The target was a WGR domain-containing protein from an unclassified Campylobacter.

Target sequence: MQTTIFRATDKGNTRYYQMSMEQTLFNTFLVERKYGNVNYKSHTGLKIDYFDELEQAQAFYDKMLKNKAKKGYK

Starting antibody Fv, numbered sequentially along each chain: VH: EVQLVESGGGLVQPGGSLRLSCAASGFTVSSYHMHWVRQAPGKGLEWVGALTKDGSTYYNSNLKSRFTISRDTSKNTVYLQMNSLRAEDTAVYYCARGGGGGAPPAMDYWGQGTLVTVSS VL: DIQMTQSPSSLSASVGDRVTITCRASESVKKALSWYQQKPGKAPKLLIYNADKLQSGVPSRFSGSGSGTDFTLTISSLQPEDFATYYCKQGEKTPLTFGQGTKVEIK

Computed backbone of the complex, before any changes:
């Protein structure tokens, strides 16, 4: 599962925030959050968090999207 | 306090069998992924396999037909059954806790190891 | 299998030196990388997990960096107790694999 959201800045730049959730080794789940400026080839940040249960990973994923929506990402 | 204590090592002839035990205290073995890692004398670390918290087993492909990982949750103990032993299986065998409980797959606690010597 | 290659295989250093050890994966392991210290006759000890997170009780002179395929362990000011063999390990894909080790010796 993957979601990419964007926010325009006052200086005409666009930032992206990409989230993915996948099952990993040993039925563990991770949420990856990659973010940066769409005008650059490379991301400026990358975070990975691990969860034992799908429900925990899903709750974290949904919480992070909700928080970014409050900050003007869509 | 978290502790892991391996036992059951010793001298065994080629083709023989041996069962290693890993007695855990300070945590419940079925709540974490448990690993066996071996180290031949003067050599690096080699992952033998794992028993996950949900009961699934995974093995280094070179070993899976000869080695079996199991647990007895009533004794809070993990086992490594080794069959058809060869000279190249001579090593110190460690058990380690690694992953589960929301932790990344890193081996945060290790036992002191038990020596298995396979020689005629 | 994901091969983990450490550099250098050994090094000699003095107390107070900055020491850098690298670990390269044959394919991406994301941040599923940990570093271990092993002294003769002892079990390995976890230093760094998730590529750059310091394990509880490990001195702050140890740090890790990297993601994907290229990873670094740094000891900012080597102490007498830091002479040991260091291993990286990937935890992304079975079989879990260790680097061949880097022996840090007194000069």
């Amino acid at each position: 599962m993957q979601t990419t959201i964007f926010r325009a800045t006052d200086k005409g730049n666009t930032r992206y925030y990409q989230m993915s959730m996948e099952q990993t080794l040993f039925n563990t789940f991770l949420v990856e959050r990659k973010y940066g400026n769409v005008n650059y080839k490379s991301h400026t940040g990358l975070k990975i968090d691990y969860f034992d249960e799908l429900e925990q990973a899903q709750a974290f994923y949904d919480k992070m999207l909700k928080n970014k929506a409050k900050k003007g990402y869509k | 306090e978290v502790q892991l204590v391996e036992s059951g090592g010793g001298l065994v002839q080629p083709g023989g069998s041996l069962r290693l035990s890993c007695a855990a205290s300070g945590f419940t073995v079925s709540s974490y992924h448990m690993h066996w890692v071996r180290q031949a004398p003067g050599k690096g670390l080699e992952w033998v396999g794992a028993l996950t918290k949900d009961g699934s087993t995974y093995y280094n492909s070179n070993l899976k037909s000869r080695f079996t990982i199991s647990r007895d949750t009533s004794k809070n103990t993990v086992y490594l059954q080794m069959n058809s032993l060869r000279a190249e299986d001579t090593a110190v065998y460690y058990c380690a806790r690694g992953g589960g409980g929301g932790a990344p797959p890193a081996m945060d606690y290790w036992g002191q190891g038990t020596l298995v010597t396979v020689s005629s | 299998d994901i091969q983990m290659t450490q550099s250098p295989s050994s090094l000699s250093a003095s107390v107070g030196d900055r020491v850098t050890i690298t670990c390269r994966a044959s394919e991406s392991v994301k941040k599923a990388l940990s570093w271990y210290q092993q002294k003769p006759g002892k079990a390995p000890k976890l230093l760094i997990y998730n590529a750059d997170k310091l394990q509880s009780g490990v001195p702050s002179r140890f740090s890790g960096s990297g993601s994907g395929t290229d990873f670094t362990l740094t000891i900012s000011s080597l102490q007498p107790e830091d002479f040991a063999t260091y291993y990286c390990k990937q935890g992304e894909k079975t079989p879990l694999t260790f680097g061949q080790g880097t022996k840090v010796e007194i000069k």

All structures and outcomes described here were computed, and none was measured in an experiment.

Trial 1 changed VH Ala50 to Tyr, Tyr58 to Met and Pro105 to Glu. Predicted binding was reduced. Neither the starting design nor this variant could be placed reliably on the target, so no contacts explained the difference.

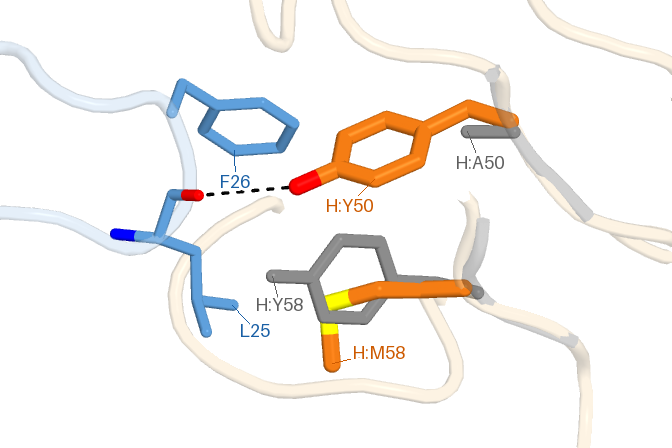
VH Ala50 to Tyr and Tyr58 to Met are shown with target Leu25 and Phe26, with old side chains gray, new ones orange and target residues blue. Throughout, dashed lines are the polar contacts of just the one model drawn; some don't hold up in repeat predictions, and the text doesn't count them.

Trial 2 paired VH Tyr58 to Met with Gly102 to Asp, and predicted binding was essentially unchanged. The placement remained uncertain, and the starting design stayed the current lead.

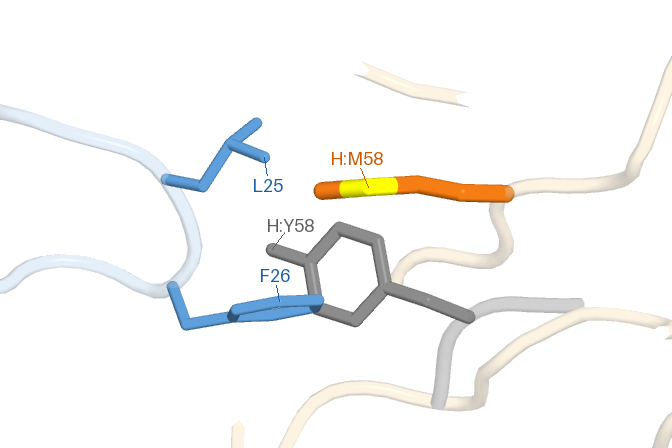
VH Tyr58 to Met is shown with target Leu25 and Phe26.

Trial 3 changed VH Gly100 to His and VL Asn50 to Ser. Predicted binding was improved, making this the current lead. The antibody now had a definite modelled position, yet neither new residue touched the target consistently, so direct contacts did not explain the gain.

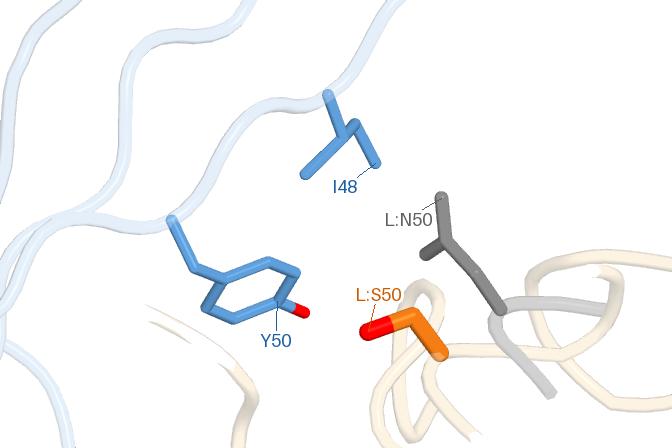
VL Asn50 to Ser appears with target Ile48 and Tyr50.

Trial 4 put Leu in place of VH Tyr58, VH Gly102 and VL Ala32. Predicted binding was greatly reduced, and no reliable placement remained. VH Tyr58 had rested against target Phe26, while the backbones of VH Gly102 and VL Ala32 had hydrogen-bonded to target Asp52 and Tyr50, respectively. Removing a ring or crowding those close backbone contacts could each have contributed.

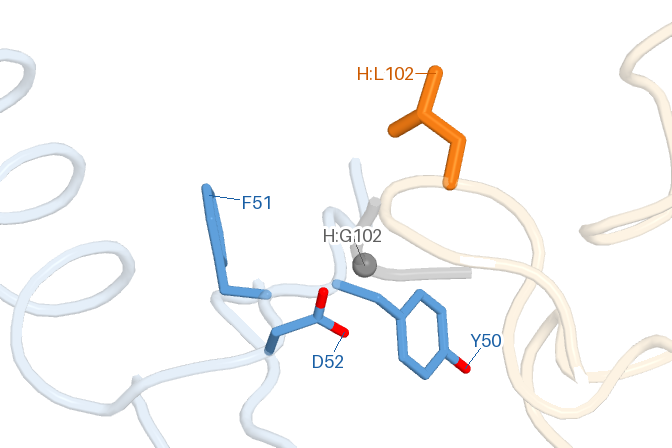
VH Gly102 to Leu is drawn with target Tyr50, Phe51 and Asp52.

Trial 5 changed VL Lys30 to Leu, Gly91 to Trp and Glu92 to Ile, a set predicted to be severely damaging. The binding arrangement became uncertain. VL Lys30 had formed a salt bridge with target Glu22, which Leu cannot do, and had lain against target Leu30 and Ile48. The other two had only grazed target Leu25, with VL Glu92 also brushing target Tyr50, and there may have been little room for Trp.

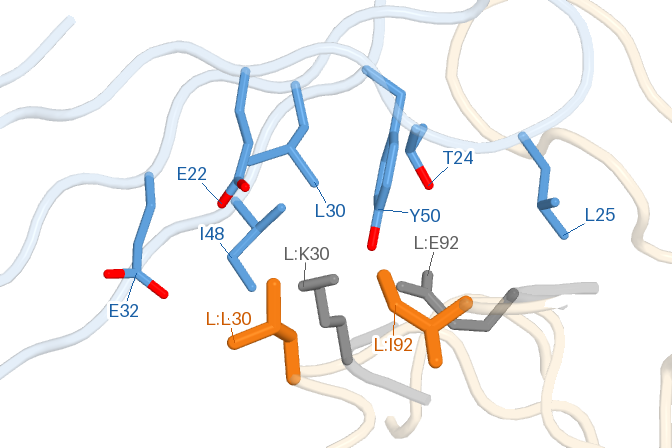
VL Lys30 to Leu and Glu92 to Ile are shown with target residues including Glu22, Leu25, Leu30 and Ile48.

Trial 6 changed VH Ala50 to Tyr and Thr52 to Ile. Predicted binding was sharply reduced, leaving no dependable model of the complex. Both original CDR-H2 residues had packed against target Phe26, so larger side chains may have filled the space its ring needed.

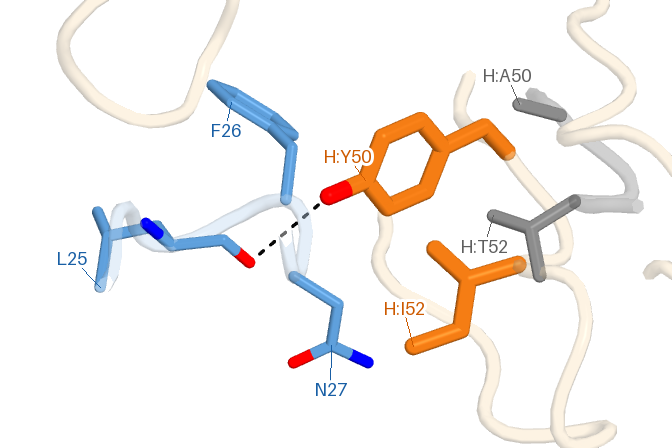
VH Ala50 to Tyr and Thr52 to Ile appear with target Leu25, Phe26 and Asn27.

Trial 7 combined VH Gly99 to Arg, VH Gly102 to Ser and VL Lys93 to Gly. The set was predicted to be advantageous and became the current lead. VH Ser102 kept the backbone hydrogen bond to target Asp52 and added another, as suits a hydroxyl beside a carboxylate. Neighboring VH Ala103 gained a backbone bond to the same Asp and packing against target Thr28 and Tyr50. These gains may have outweighed the loss of two contacts, VH Ala50 with target Phe26 and VH Asp54 with target Asn27. VH position 99 still made no lasting contact, and VL position 93 still skimmed target Leu25.

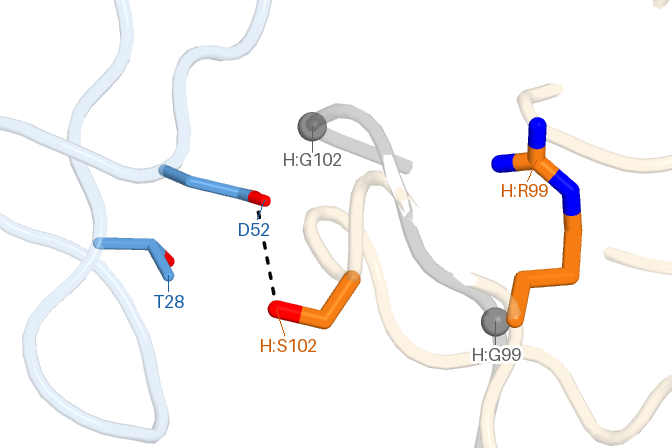
VH Gly102 to Ser and Gly99 to Arg are shown with target Thr28 and Asp52.

Trial 8 changed VH Gly101 to Pro, VL Ala32 to Arg and VL Leu96 to Ile. Predicted binding was heavily reduced, and the antibody's position became unclear. VH Gly101 and VL Leu96 had lightly touched target Asp52 and Leu25, respectively, and VL Ala32 had made its backbone bond to target Tyr50. Pro may have constrained CDR-H3, or Arg may have obstructed that bond.

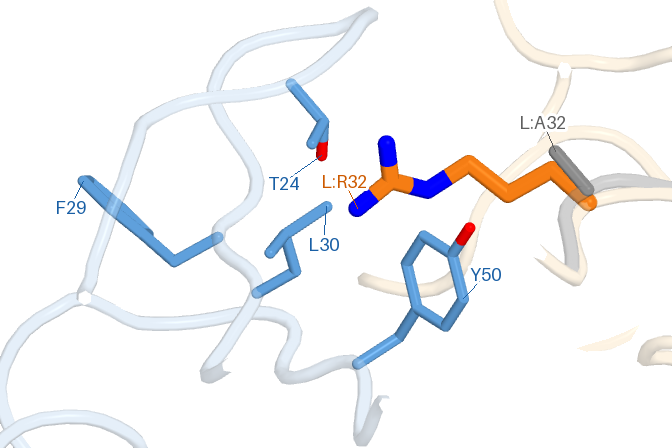
VL Ala32 to Arg is drawn with target Thr24, Phe29, Leu30 and Tyr50.

Trial 9 changed VH Ala103 to Ser, VH Pro105 to Gly and VL Lys30 to Tyr. Predicted binding was improved, and this became the current lead. VL Tyr30 gave up the salt bridge to target Glu22 but lay against target Leu30 and Ile48, a nonpolar patch suited to a ring. VH Ser103 kept only the packing on target Tyr50, and VH Gly105 merely brushed target Phe26, where Pro had packed.

Elsewhere, the backbone of VH Gly101 took over from VH residues 102 and 103 in bonding to target Asp52. VH Lys53 gained a salt bridge with target Glu53, and VH Ala50 returned to target Phe26. No single edit could be credited for this rearrangement.

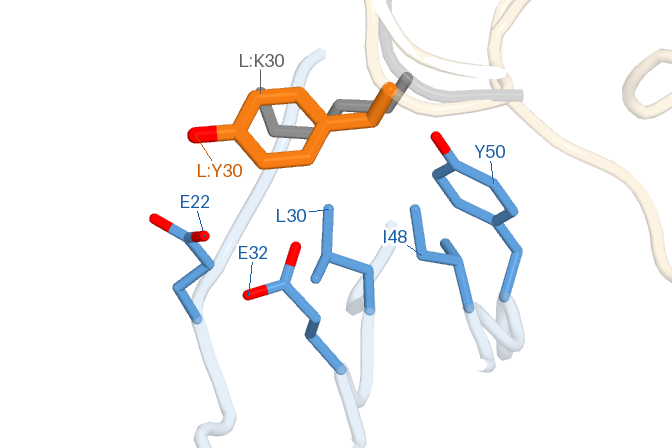
VL Lys30 to Tyr appears with target Glu22, Leu30, Glu32, Ile48 and Tyr50.

Trial 10 changed VH Tyr58 to Val, VH Ser103 to Arg and VL Gly93 to His. Together they were predicted to be very damaging, and no trustworthy placement emerged. Val may have been too short to replace the ring against target Phe26, and Arg too long for Ser's place against target Tyr50. VL Gly93 had only grazed target Leu25.

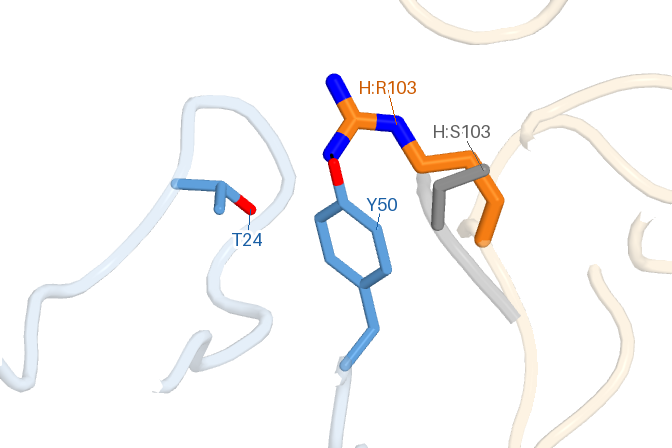
VH Ser103 to Arg is shown with target Thr24 and Tyr50.

Trial 11 changed VL Val29 to Ile and Thr94 to Val, a pair predicted to be tolerated, with no clear gain. VL position 29 still brushed target Tyr50, and VL position 94 still packed against target Leu25. Val resembles Thr in shape, which suggested that the hydroxyl mattered little. The current lead was kept.

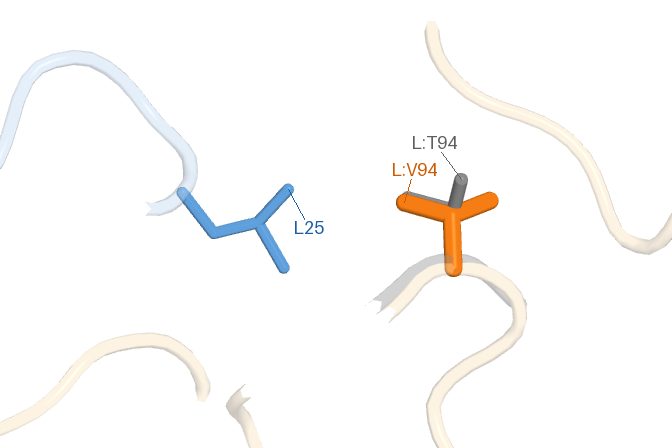
VL Thr94 to Val appears with target Leu25.

Trial 12 changed VH Thr52 to Phe, Lys53 to Arg and Ser102 to Ile. Predicted binding was greatly reduced, with no settled position on the target. VH Ser102 had made only glancing contacts with target Thr28, Tyr50 and Asp52, and Arg kept the charge that had paired VH Lys53 with target Glu53. Crowding of target Phe26 by enlarging VH Thr52 was one possible cause, as in trial 6.

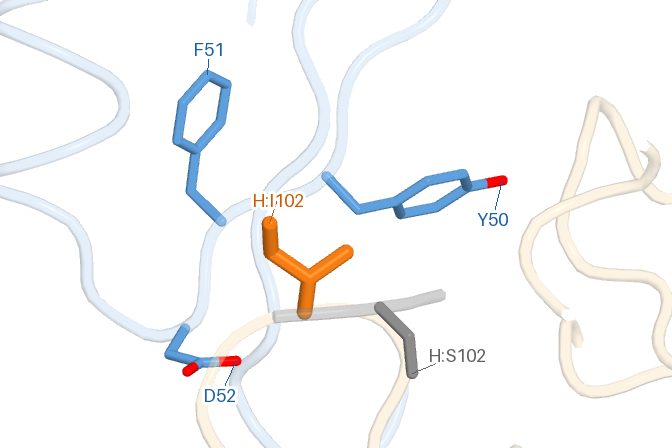
VH Ser102 to Ile is drawn with target Tyr50, Phe51 and Asp52.

Trial 13 changed VL Gly93 to Lys and Leu96 to Ala. Predicted binding was reduced. The restored Lys skimmed target Leu25 just as Gly had, but Ala lost the contact that Leu had made with target Phe26. Shortening this side chain probably left the ring less well enclosed.

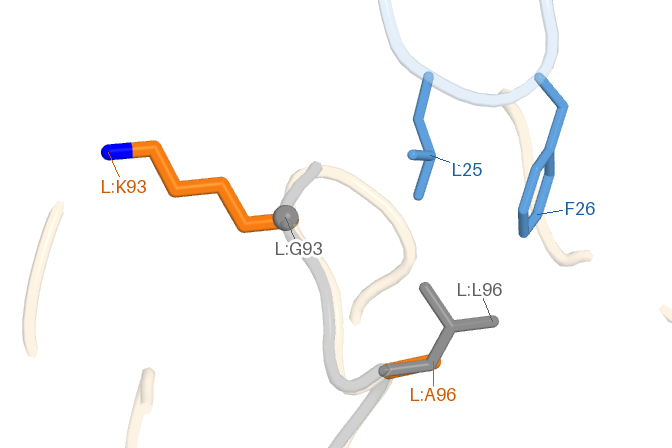
VL Leu96 to Ala and Gly93 to Lys are shown with target Leu25 and Phe26.

Trial 14 combined VH Ser102 to Lys, VH Pro104 to Val and VL Thr94 to Tyr, and was predicted to be severely damaging. The complex could no longer be modelled with confidence. VH Ser102 had made light contacts and VL Thr94 had rested on target Leu25, whereas VH Pro104 had nestled among target Thr24, Leu25, Phe26, Thr28 and Tyr50. Its compact, rigid ring may have been hard to replace.

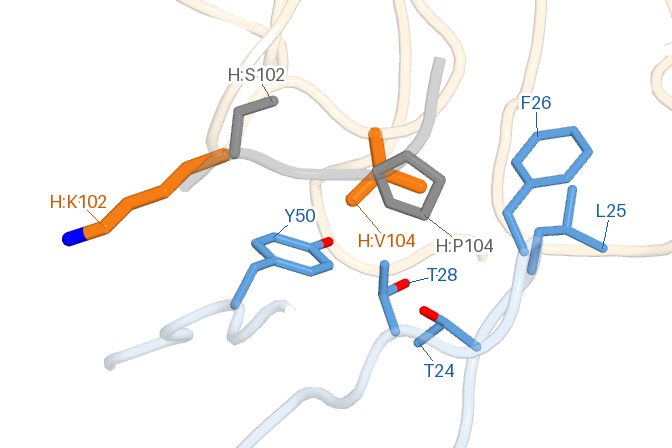
VH Pro104 to Val and Ser102 to Lys appear with target Thr24, Leu25, Phe26, Thr28 and Tyr50.

Trial 15 paired VH Pro104 to Val with VL Lys31 to Arg. Predicted binding was sharply reduced. Val lost Pro's contacts with target Thr24 and Tyr50. Arg kept the packing on target Ile48 and the backbone bond to target Tyr50, but no longer packed against that Tyr. VL Leu96 also left target Phe26, suggesting a generally looser fit.

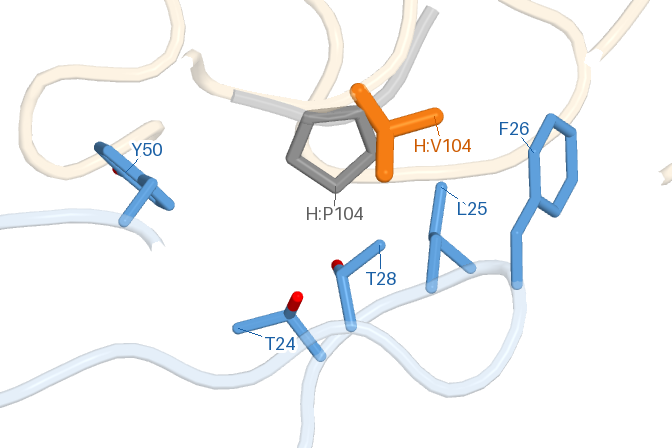
VH Pro104 to Val is shown with target Thr24, Leu25, Phe26, Thr28 and Tyr50.

Trial 16 changed VH His33 to Trp, VH His35 to Ile and VL Tyr30 to Trp. The combination was predicted to be highly damaging. Both Trp residues kept the earlier contacts, with VH Trp33 adding target Thr28 and VL Trp30 adding target Glu32. VH Ile35, however, lost the His contact with target Phe26. The larger rings may have fitted poorly or failed to offset that loss.

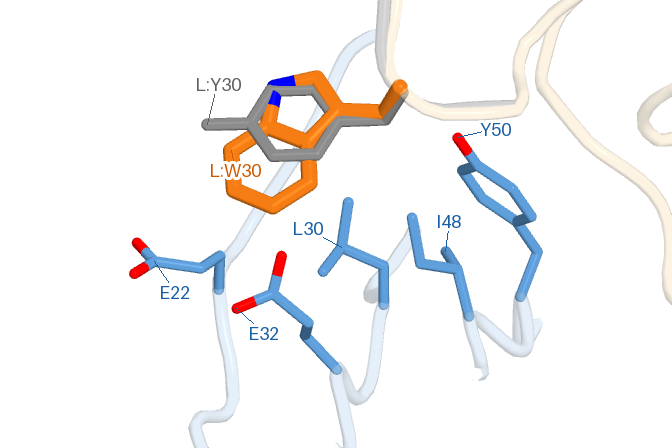
VL Tyr30 to Trp is drawn with target Glu22, Leu30, Glu32, Ile48 and Tyr50.

Trial 17 changed VH Ser102 to Lys, VL Ser50 to Val and VL Thr94 to Tyr. Predicted binding was greatly reduced, although each new residue made more contact. VH Lys102 and VL Val50 packed against target Tyr50, the Lys backbone bonded to target Asp52, and VL Tyr94 reached target Phe26 as well as Leu25. The added bulk may have displaced other interactions: VH Lys53 lost its salt bridge, VH Gly101 its backbone bond and VH Ser103 its packing.

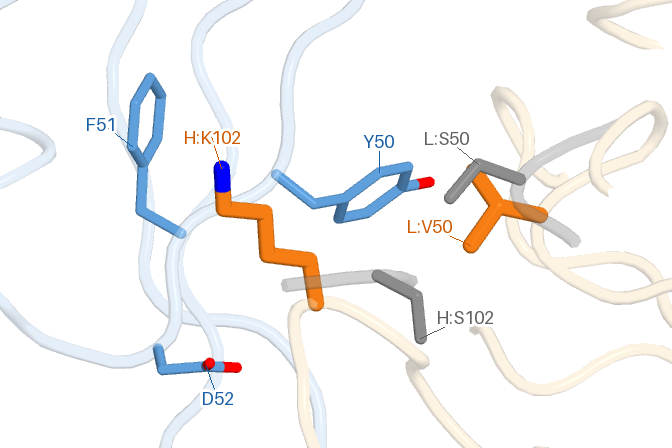
VH Ser102 to Lys and VL Ser50 to Val appear with target Tyr50, Phe51 and Asp52.

The best design overall came from trial 9 and carried the edits of trials 3, 7 and 9. Its predicted binding was greatly improved over the start, and its modelled interface was moderately confident.

Final sequence: VH: EVQLVESGGGLVQPGGSLRLSCAASGFTVSSYHMHWVRQAPGKGLEWVGALTKDGSTYYNSNLKSRFTISRDTSKNTVYLQMNSLRAEDTAVYYCARGRHGSSPGAMDYWGQGTLVTVSS VL: DIQMTQSPSSLSASVGDRVTITCRASESVYKALSWYQQKPGKAPKLLIYSADKLQSGVPSRFSGSGSGTDFTLTISSLQPEDFATYYCKQGEGTPLTFGQGTKVEIK

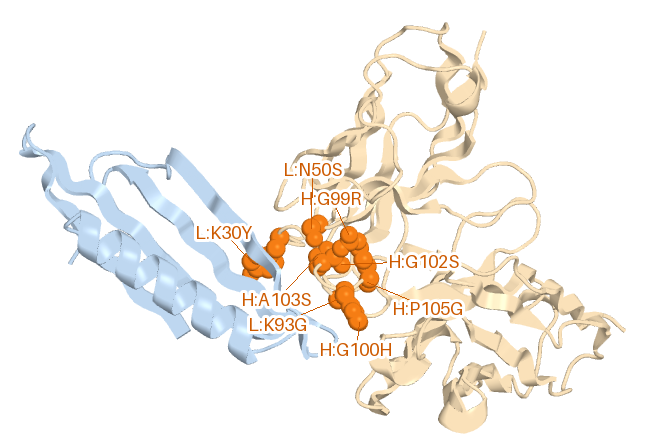
The whole final complex is shown with the target pale blue, the binder pale orange and side chains that differ from the start as orange spheres.

Against this target, the predictions favored a close enclosure of target Phe26: rings at VH His33, His35 and Tyr58, small side chains at VH Ala50 and Thr52, and a nonpolar one at VL Leu96. They favored a compact Pro at VH 104 among target Thr24, Leu25, Phe26, Thr28 and Tyr50, a small Ser at VH 103, and Thr or Val at VL 94 against target Leu25.

Along the target's strands, the favored design laid VL Tyr30 over target Leu30 and Ile48, while VL Lys31 and Ala32 made backbone bonds to target Tyr50. The target's acidic loop was met by the VH Gly101 backbone at Asp52 and by positively charged VH Lys53 at Glu53.

The predictions argued against crowding target Phe26, trimming its partners, replacing VH Pro104, or adding large side chains at VH 102, VH 103 and VL 32. Because every trial combined edits, these preferences remained inferences, but extra contacts alone did not ensure better predicted binding.